Substitutions in a minibinder against a bacterial FadR family transcriptional regulator

Target, a FadR family transcriptional regulator: MLETLRKSPEEPSTRVKSDSDSQAIYQSLRGSIVEGRLRSGTRLPTERALASRFGAARNTVRKTMNLLVSEGLIIRHVGRGTFVARDVAKAAETAVEIPEFSLGELLEARLMFEPMLAELVAERASDADLAGLSAYLEALRNATTWTEFKEAKYAMHLAIVRASRNSFLISMFEAIIASRRKSGWGRPGSHALPISAVREVAARDNAAIVEALRSRDAVAAREAIRSYLLRTLMSVSDS

Starting binder: SDDDGAFSRAELRVIVYQMVLYLPLLMSNDRESKERIIRFIRREIREARRRGNRAFVRWLEKNLRIVEEQKVR

Backbone model:
């Protein structure tokens, strides 16, 4: 049951899911950088060249590159290209290293758990819990700094988890959020996209989640949460 | 960077494994699933104590109590 998070390994098609390709490409590039096979200051191939090398869509490679930028392992220089960071050892210490329990496996676990919140919330939330979600959504829409945005996003997530009335899941997500706060994810200037673009997408996704939950429509909520997670699995949107 | 980093490798592994082992308990609420996650958390408490990570021990002990108190079918 749990090993199916990555979805059907039985797809024989030549077209592989872009999420699976993204994780494989990420692990390959990150490993090469951290292990020193790509030295500090080395220019990376273009996104087109990487797409050709990995046999993947350019959008998939772009997502991977954005993730590596958000982790500080590579740096884009306008007009000059993309380079391995000067201080990879320091960047690698602050980035989540991906051993047997990789970042991809964490994301897979979240894809299994977090849509399940829809079912628990639909069953267990009070009407007051659901009504209260609108205030979190407004805080997300009104955030003007990266710190405010990240705090609003995680407050929304915690509110949904708390509405599930499951103490273990609440404990897990509280720990994740505390750890993320310590990582400094709200620092300005470290993000690939402007806050207004990220906020607009996040507000749309969370509005869909809140609307479905307020209607106690577990099916719609599950899908909205899955879509949100897939869009935010690239830590670019979380940074 | 002026932060401590997102997760230690050990902490990330423990968070992931707790979530993975909890899912069958959440889905089927059976004794075997409950016993598996309890064994895991107890092992991790011993490891965290050996490392001297007192806050992490307290967090794991809280999680252990939550799971132990969950009634199974």
């Amino acid at each position: 049951m749990l090993e199916t998070l990555r979805k059907s390994p039985e797809e024989p098609s030549t077209r592989v899911k872009s999420d699976s390709d993204s994780q494989a490409i990420y692990q390959s590039l990150r490993g090469s950088i951290v292990e020193g096979r790509l030295r500090s200051g080395t220019r990376l191939p273009t996104e087109r060249a990487l797409a050709s090398r990995f046999g993947a869509a350019r959008n998939t490679v772009r997502k991977t590159m954005n993730l590596l930028v958000s982790e500080g392992l590579i740096i884009r220089h306008v007009g000059r290209g993309t380079f391995v960071a000067r201080d990879v050892a320091k960047a690698a210490e602050t980035a989540v290293e991906i051993p047997e329990f990789s970042l991809g496996e964490l994301l897979e676990a979240r894809l299994m758990f977090e849509p399940m919140l829809a079912e628990l919330v639909a069953e267990r939330a009070s009407d007051a819990d659901l009504a209260g979600l609108s205030a979190y959504l407004e805080a997300l829409r009104n955030a003007t700094t990266w710190t405010e945005f990240k705090e609003a996003k995680y407050a929304m997530h915690l509110a949904i988890v708390r509405a599930s009335r499951n103490s273990f899941l609440i404990s897990m997500f509280e720990a994740i959020i505390a750890s993320r706060r310590k990582s400094g994810w709200g620092r300005p200037g470290s993000h690939a996209l402007p806050i207004s673009a990220v906020r607009e997408v996040a507000a749309r996704d969370n509005a869909a989640i809140v609307e479905a939950l307020r209607s106690r429509d577990a099916v719609a909520a599950r899908e909205a949460i899955r879509s949100y997670l897939l869009r935010t699995l690239m830590s670019v949107s979380d940074s | 960077s002026d932060d401590d980093g997102a997760f230690s490798r050990a902490e990330l592994r423990v968070i992931v494994y707790q979530m993975v082992l909890y899912l069958p308990l959440l889905m089927s609420n059976d004794r075997e699933s409950k016993e598996r996650i309890i064994r895991f958390i107890r092992r991790e408490i011993r490891e965290a104590r050996r490392r001297g990570n007192r806050a992490f021990v307290r967090w794991l002990e809280k999680n252990l109590r939550i799971v132990e108190e969950q009634k199974v079918r």

All structures and outcomes here are model predictions, not experimental results.

1. With tyrosine in place of binder Asp3 and arginine in place of Val67, the predicted interaction is greatly weakened relative to the baseline (the best design so far, initially the starting binder). Loop residue Asp3 only grazes target Lys182, while Val67, in helix 3, packs against target Phe168. The candidate cannot be placed reliably, perhaps because arginine suits that nonpolar contact poorly.

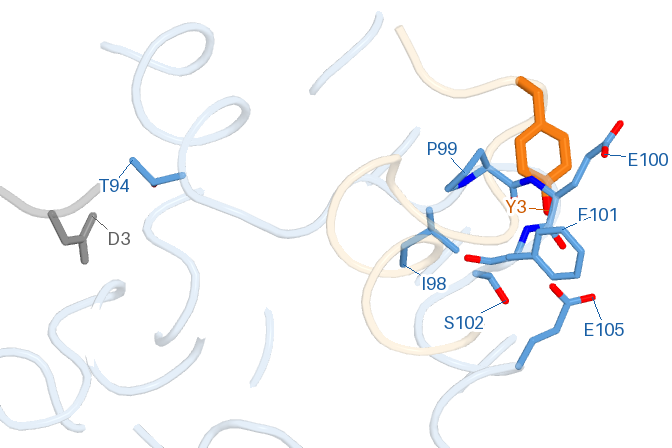
Tyrosine in place of Asp3, overlaid on the earlier pose near target Glu100 and Phe101, with the old side chain gray, the new orange and target residues blue. Each close-up shows one of several predicted models, with close polar atoms joined by dashes; the description keeps to bonds found in a majority of the models.

2. Given valine in place of Phe7 and isoleucine in place of Pro24, the binder is expected to bind far less tightly. Loop residue Phe7 brushes target Ser179, and Pro24, in helix 1, has no lasting contact. These sparse contacts do not explain why the candidate lacks a dependable pose.

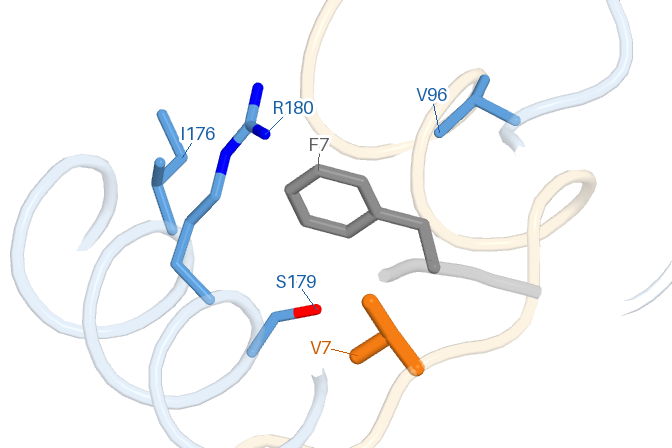
Valine in place of Phe7, overlaid on the earlier pose near target Ile176 and Ser179.

3. This candidate has alanine in place of Tyr22 and glutamine in place of Asn63. Predicted outcome: a large loss of affinity. Tyr22, in helix 1, hydrogen-bonds to target Asn166 and lies against Phe168 and Leu169. Asn63, in helix 3, hydrogen-bonds to target Ser171 and contacts Phe168 and Met172. No reliable pose remains, plausibly because alanine lacks the ring and hydroxyl, or glutamine places its amide too far out.

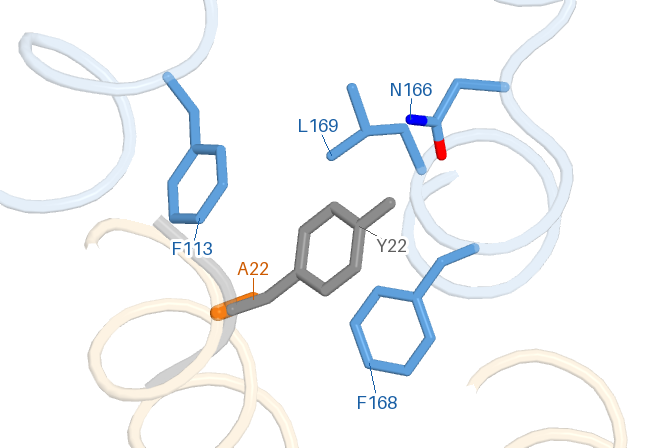
Alanine in place of Tyr22, overlaid on the earlier pose beside target Asn166, Phe168 and Leu169.

4. With glutamate in place of Asp3 and lysine in place of Arg13, the modelled interaction is much weaker. The pose moves, and position 3 loses its light touch on target Lys182. Position 13, in helix 1, trades packing on target Phe101 for a salt bridge to Glu100. An exposed ion pair may be a poor replacement for covering an aromatic ring.

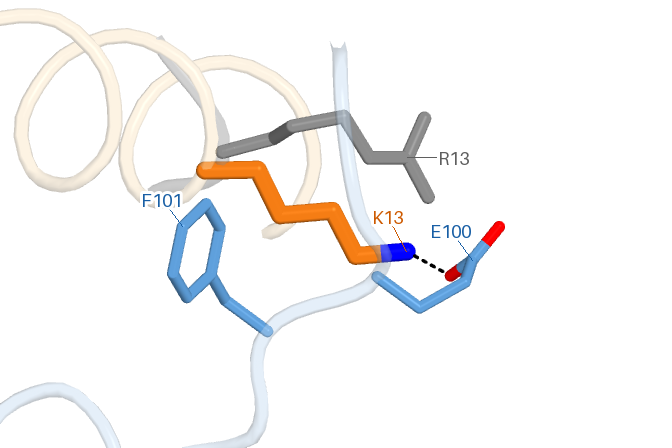
Lysine in place of Arg13 near target Glu100 and Phe101, with the old binder overlaid on the new pose.

5. Given serine in place of Pro24 and histidine in place of Trp59, the binder is predicted to bind far less tightly. Pro24 has no steady partner, but Trp59, in helix 3, covers target Met172 and Ala175 and hydrogen-bonds to Ser171. The candidate's placement is uncertain. Histidine offers less nonpolar surface, although replacing proline could also alter the binder's shape.

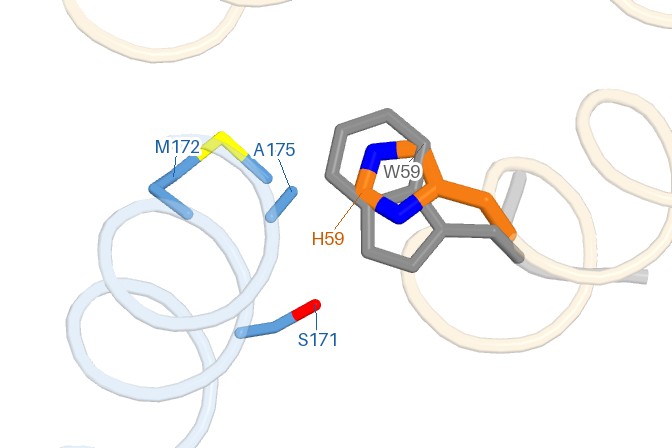
Histidine in place of Trp59, overlaid on the earlier pose beside target Ser171, Met172 and Ala175.

6. This candidate has valine in place of Gly5 and methionine in place of Gln18. Predicted outcome: a gain of affinity. Loop position 5, already brushing target Lys182, now also brushes Ser179. Position 18, in helix 1, still meets target Phe168 and Met172, and a nonpolar side chain probably suits them better than an amide. As the pose adjusts, binder Ile15 gains target Met172, while binder Leu26 leaves Met116 and Trp59 loses its hydrogen bond. Both substitutions enter the baseline.

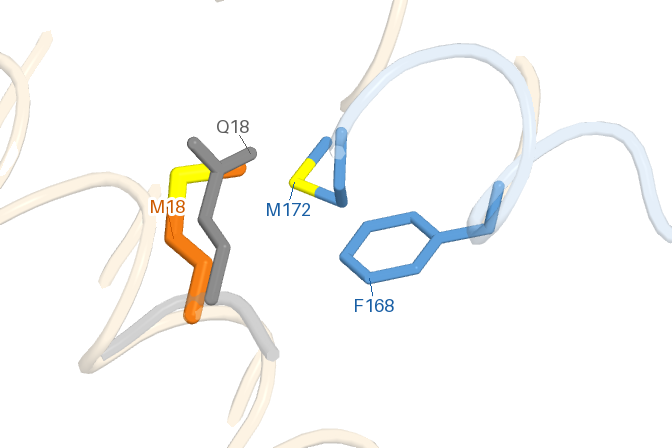
Methionine in place of Gln18 beside target Phe168 and Met172, with the old binder overlaid on the new pose.

7. With glycine in place of Ala6 and serine in place of Tyr17, the predicted interaction is essentially preserved. Loop position 6 still grazes target Ser179 and Lys182. Position 17, in helix 1, gives up packing on target Pro99, and the pose shifts. The ring appears dispensable, but the baseline stands.

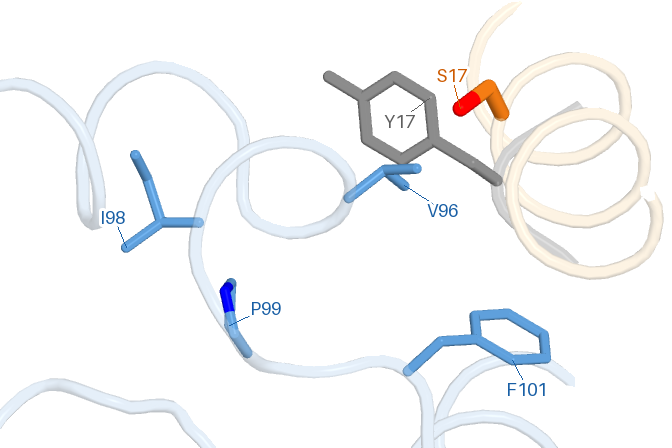
Serine in place of Tyr17 near target Ile98, Pro99 and Phe101.

8. Given threonine in place of Ala6 and phenylalanine in place of Tyr17, the binder is expected to bind about as tightly as the baseline. Thr6 sits more fully against target Ser179 and Lys182, while Phe17 leaves Pro99 and only skims Val96 and Ile98. Binder Val16 and Met27 also lose packing, so the changes may cancel. Neither substitution is kept.

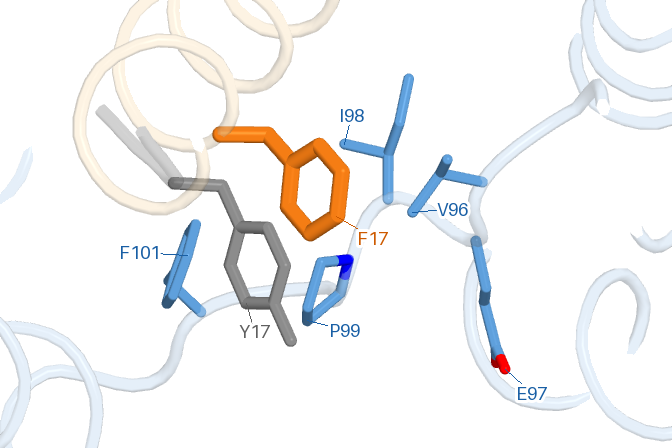
Phenylalanine in place of Tyr17 near target Val96, Ile98 and Pro99.

9. This candidate has tryptophan in place of Arg50 and lysine in place of Arg51. Predicted outcome: about the same affinity. Neither helix 2 arginine holds a contact. Trp50 reaches target Ser22 and Lys63, and Lys51 grazes Gln23, but these polar partners outside the main site seem to offer little. The baseline is unchanged.

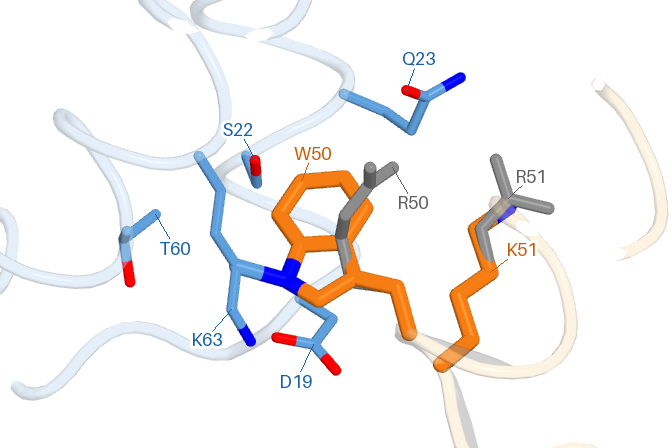
Tryptophan and lysine in place of Arg50 and Arg51 near target Ser22, Gln23 and Lys63, with the old binder overlaid on the new pose.

10. With glutamate in place of Met18 and isoleucine in place of Val20, the computed interaction is greatly weakened. In a shifted pose, Glu18 keeps target Met172 but loses Phe168, and binder Ile15 leaves Met172. Position 20, also in helix 1, exchanges a slight contact with target Phe113 for packing on Ala109. The likely cost is a charge on a nonpolar patch.

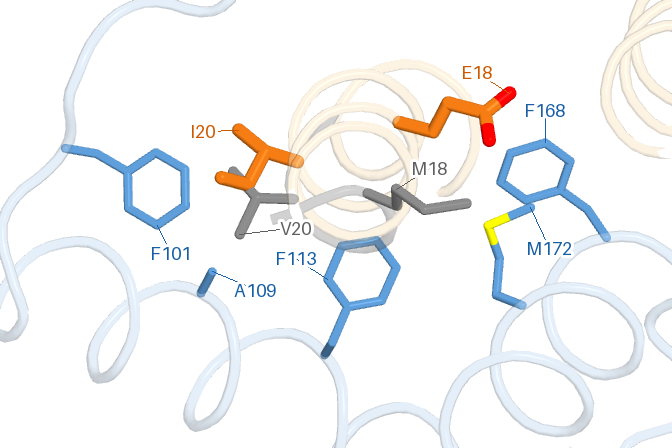
Glutamate and isoleucine in place of Met18 and Val20 among target Ala109, Phe113, Phe168 and Met172.

11. Given leucine in place of Ile66 and threonine in place of Val67, the binder is predicted to bind much less tightly. Both original helix 3 residues rest on target Phe168, and Ile66 also meets Ser167. No trustworthy pose emerges, suggesting sensitivity to leucine's different branching, threonine's hydroxyl, or both.

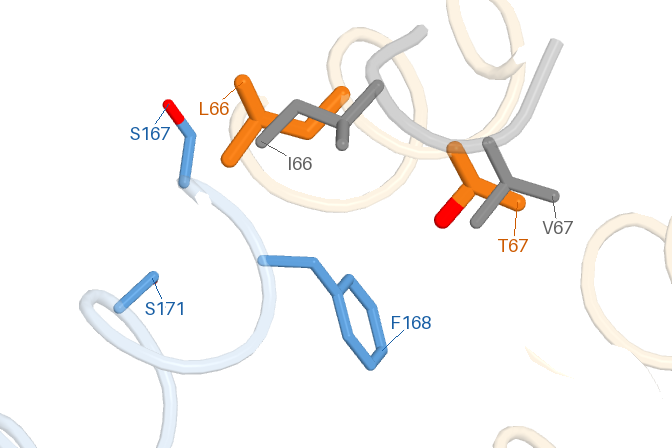
Leucine and threonine in place of Ile66 and Val67 near target Ser167, Phe168 and Ser171.

12. This candidate has tyrosine in place of Met18 and serine in place of Met19. Predicted outcome: a large loss of affinity. Met18 covers target Phe168 and Met172, and its helix 1 neighbour Met19 fits among Phe113, Met172 and Phe173. The candidate has no convincing placement. Serine may leave a cavity, and tyrosine may be too bulky.

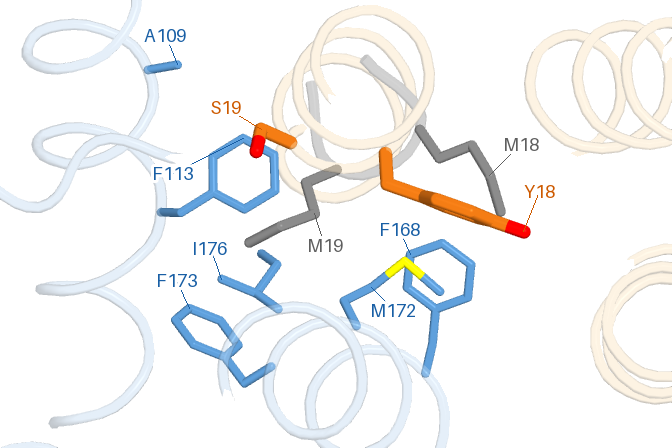
Tyrosine and serine in place of Met18 and Met19, overlaid on the earlier pose among target Phe113, Phe168, Met172 and Phe173.

13. With leucine in place of Arg43 and asparagine in place of Glu47, both in helix 2, the predicted interaction is roughly maintained. Arg43 contacts target Val96 and hydrogen-bonds to its backbone, whereas Leu43 rests on Thr94. Position 47 has no steady partner either way. The hydrogen bond seems expendable, and the baseline stays.

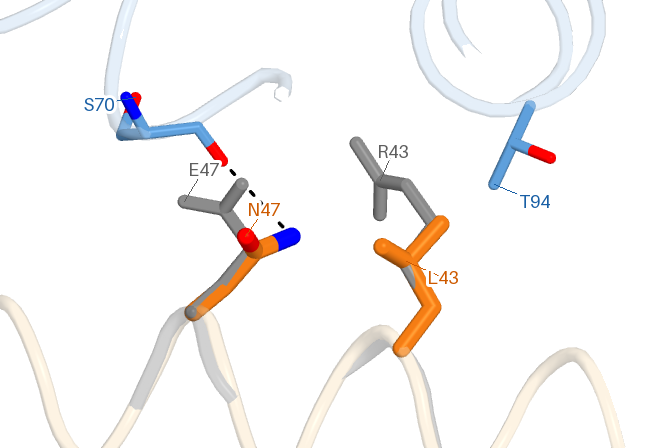
Leucine and asparagine in place of Arg43 and Glu47 near target Ser70 and Thr94, with the old binder overlaid on the new pose.

14. Given tyrosine in place of Asp4 and serine in place of Arg51, the binder is expected to match the baseline's affinity. Loop position 4 swaps a salt bridge to target Lys182 for packing on Glu174 and Ala178 and a hydrogen bond to Arg181. Position 51 remains unengaged, and binder Leu12 loses target Trp185. The exchange appears even and is not adopted.

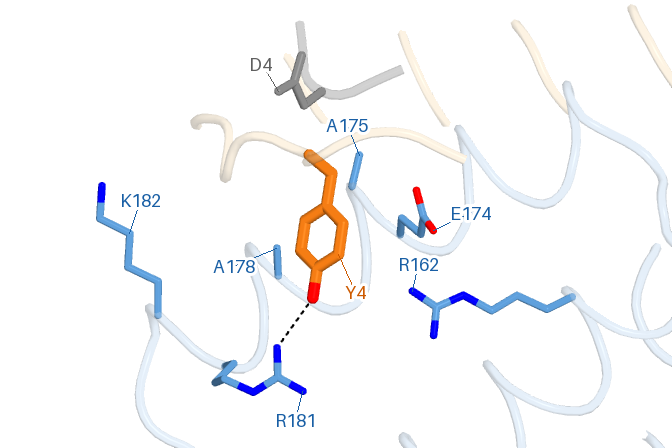
Tyrosine in place of Asp4 near target Glu174, Ala178, Arg181 and Lys182.

15. This candidate has glutamine in place of Met18 and leucine in place of Met27. Predicted outcome: a loss of affinity. Gln18 retains target Phe168 and Met172, and Leu27, in helix 1, retains Met116. The pose moves, restoring binder Trp59's hydrogen bond but losing packing on target Ile98, Pro99 and Leu106. This fits a preference for methionine at 18, though Leu27 may contribute.

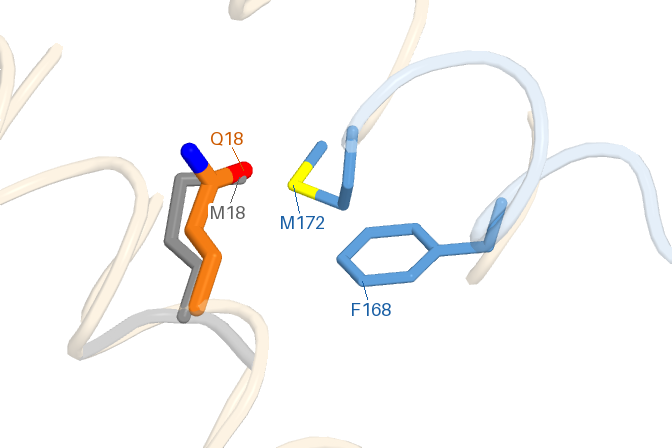
Glutamine in place of Met18 beside target Phe168 and Met172, with the old binder overlaid on the new pose.

16. With glycine in place of Ser8 and glutamate in place of Val20, the predicted interaction is strengthened. Loop position 8 has no steady contact before or after. Glu20 skims target Met112 as well as the Phe113 that valine brushes. The pose shifts, shedding packing on target Pro99, Leu106 and Asn166, so the contacts do not explain the gain. Both substitutions join the baseline.

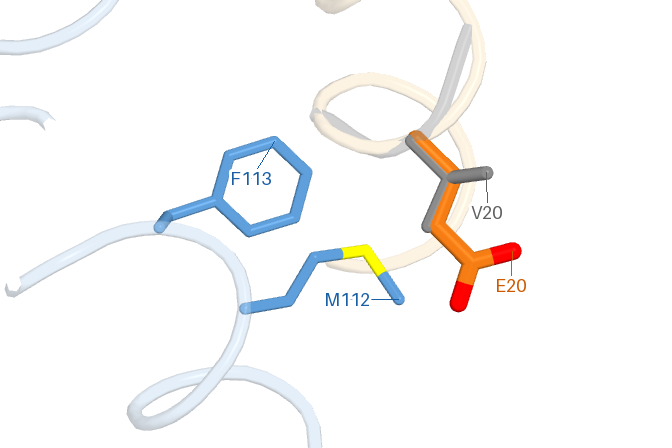
Glutamate in place of Val20 near target Met112 and Phe113, with the old binder overlaid on the new pose.

17. Given aspartate in place of Leu23 and histidine in place of Arg50, the binder is expected to bind less tightly. Leu23, in helix 1, packs against target Met112, Phe113 and Met116, whereas Asp23 keeps only Met116. Position 50 stays unengaged. Binder Arg9 trades target Trp185 for a hydrogen bond to the Phe101 backbone. A short, charged side chain probably serves this hydrophobic patch poorly.

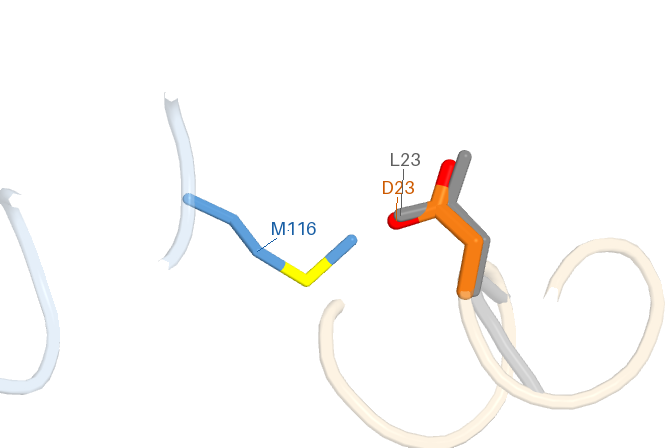
Aspartate in place of Leu23 beside target Met116, with the old binder overlaid on the new pose.

18. This candidate has glutamine in place of Met19 and valine in place of Ile37. Predicted outcome: a large loss of affinity. Gln19 keeps target Met172 but loses Phe113 and Phe173, and the shorter Val37, in helix 2, hardly reaches Phe168. Binder Ile41 and Asn63 gain Phe168 in the altered pose, apparently too little to replace the lost hydrophobic packing.

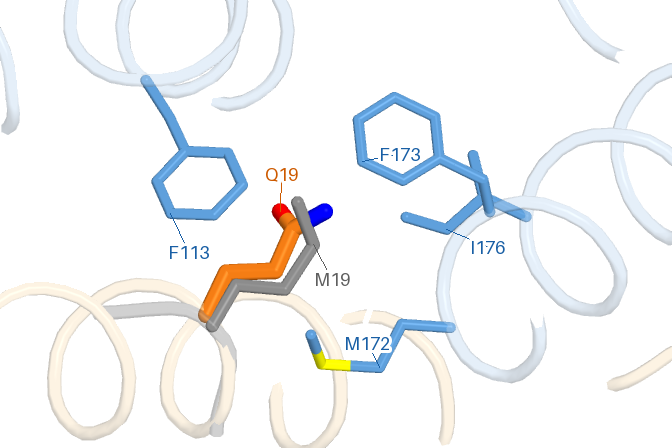
Glutamine in place of Met19 among target Phe113, Met172 and Phe173, with the old binder overlaid on the new pose.

The best design is candidate 16, carrying Val5, Gly8, Met18 and Glu20. Its interface is modelled with confidence, and it is predicted to bind far better than the starting binder.

Final binder: SDDDVAFGRAELRVIVYMMELYLPLLMSNDRESKERIIRFIRREIREARRRGNRAFVRWLEKNLRIVEEQKVR

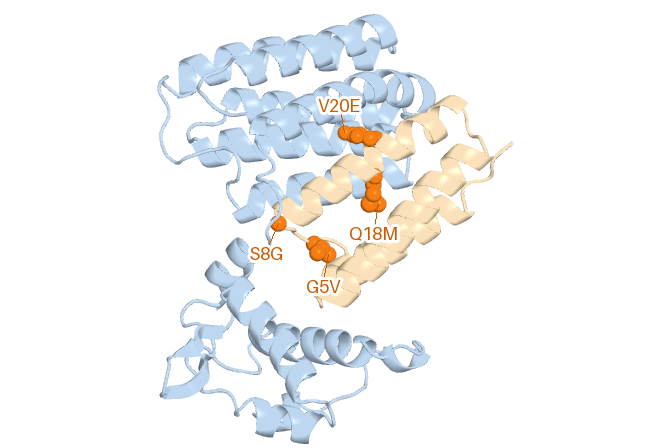
The final complex, with the target pale blue, the binder pale orange and the side chains that differ from the start as orange spheres.

The predictions favor hydrophobic side chains against the target's helices, although paired substitutions leave individual contributions uncertain. In helix 1, they favor methionine at 18 against target Phe168 and Met172, methionine at 19 among Phe113, Met172 and Phe173, and leucine at 23 against Met112, Phe113 and Met116. Binder Ile37, Ile66 and Val67 surround target Phe168, Trp59 covers Met172 and Ala175, and Tyr22 and Asn63 supply hydrogen bonds to Asn166 and Ser171. Binder Leu12, Arg13 and Val16 cover target Phe101.

Binder positions 4, 6, 17, 43, 47, 50 and 51 appear tolerant, and glutamate is accommodated at 20, on the interface's edge. The predictions argue against polar or charged residues at 18, 19, 23 and 67, smaller side chains at 7, 22, 37 and 59, and trading central packing for peripheral contacts.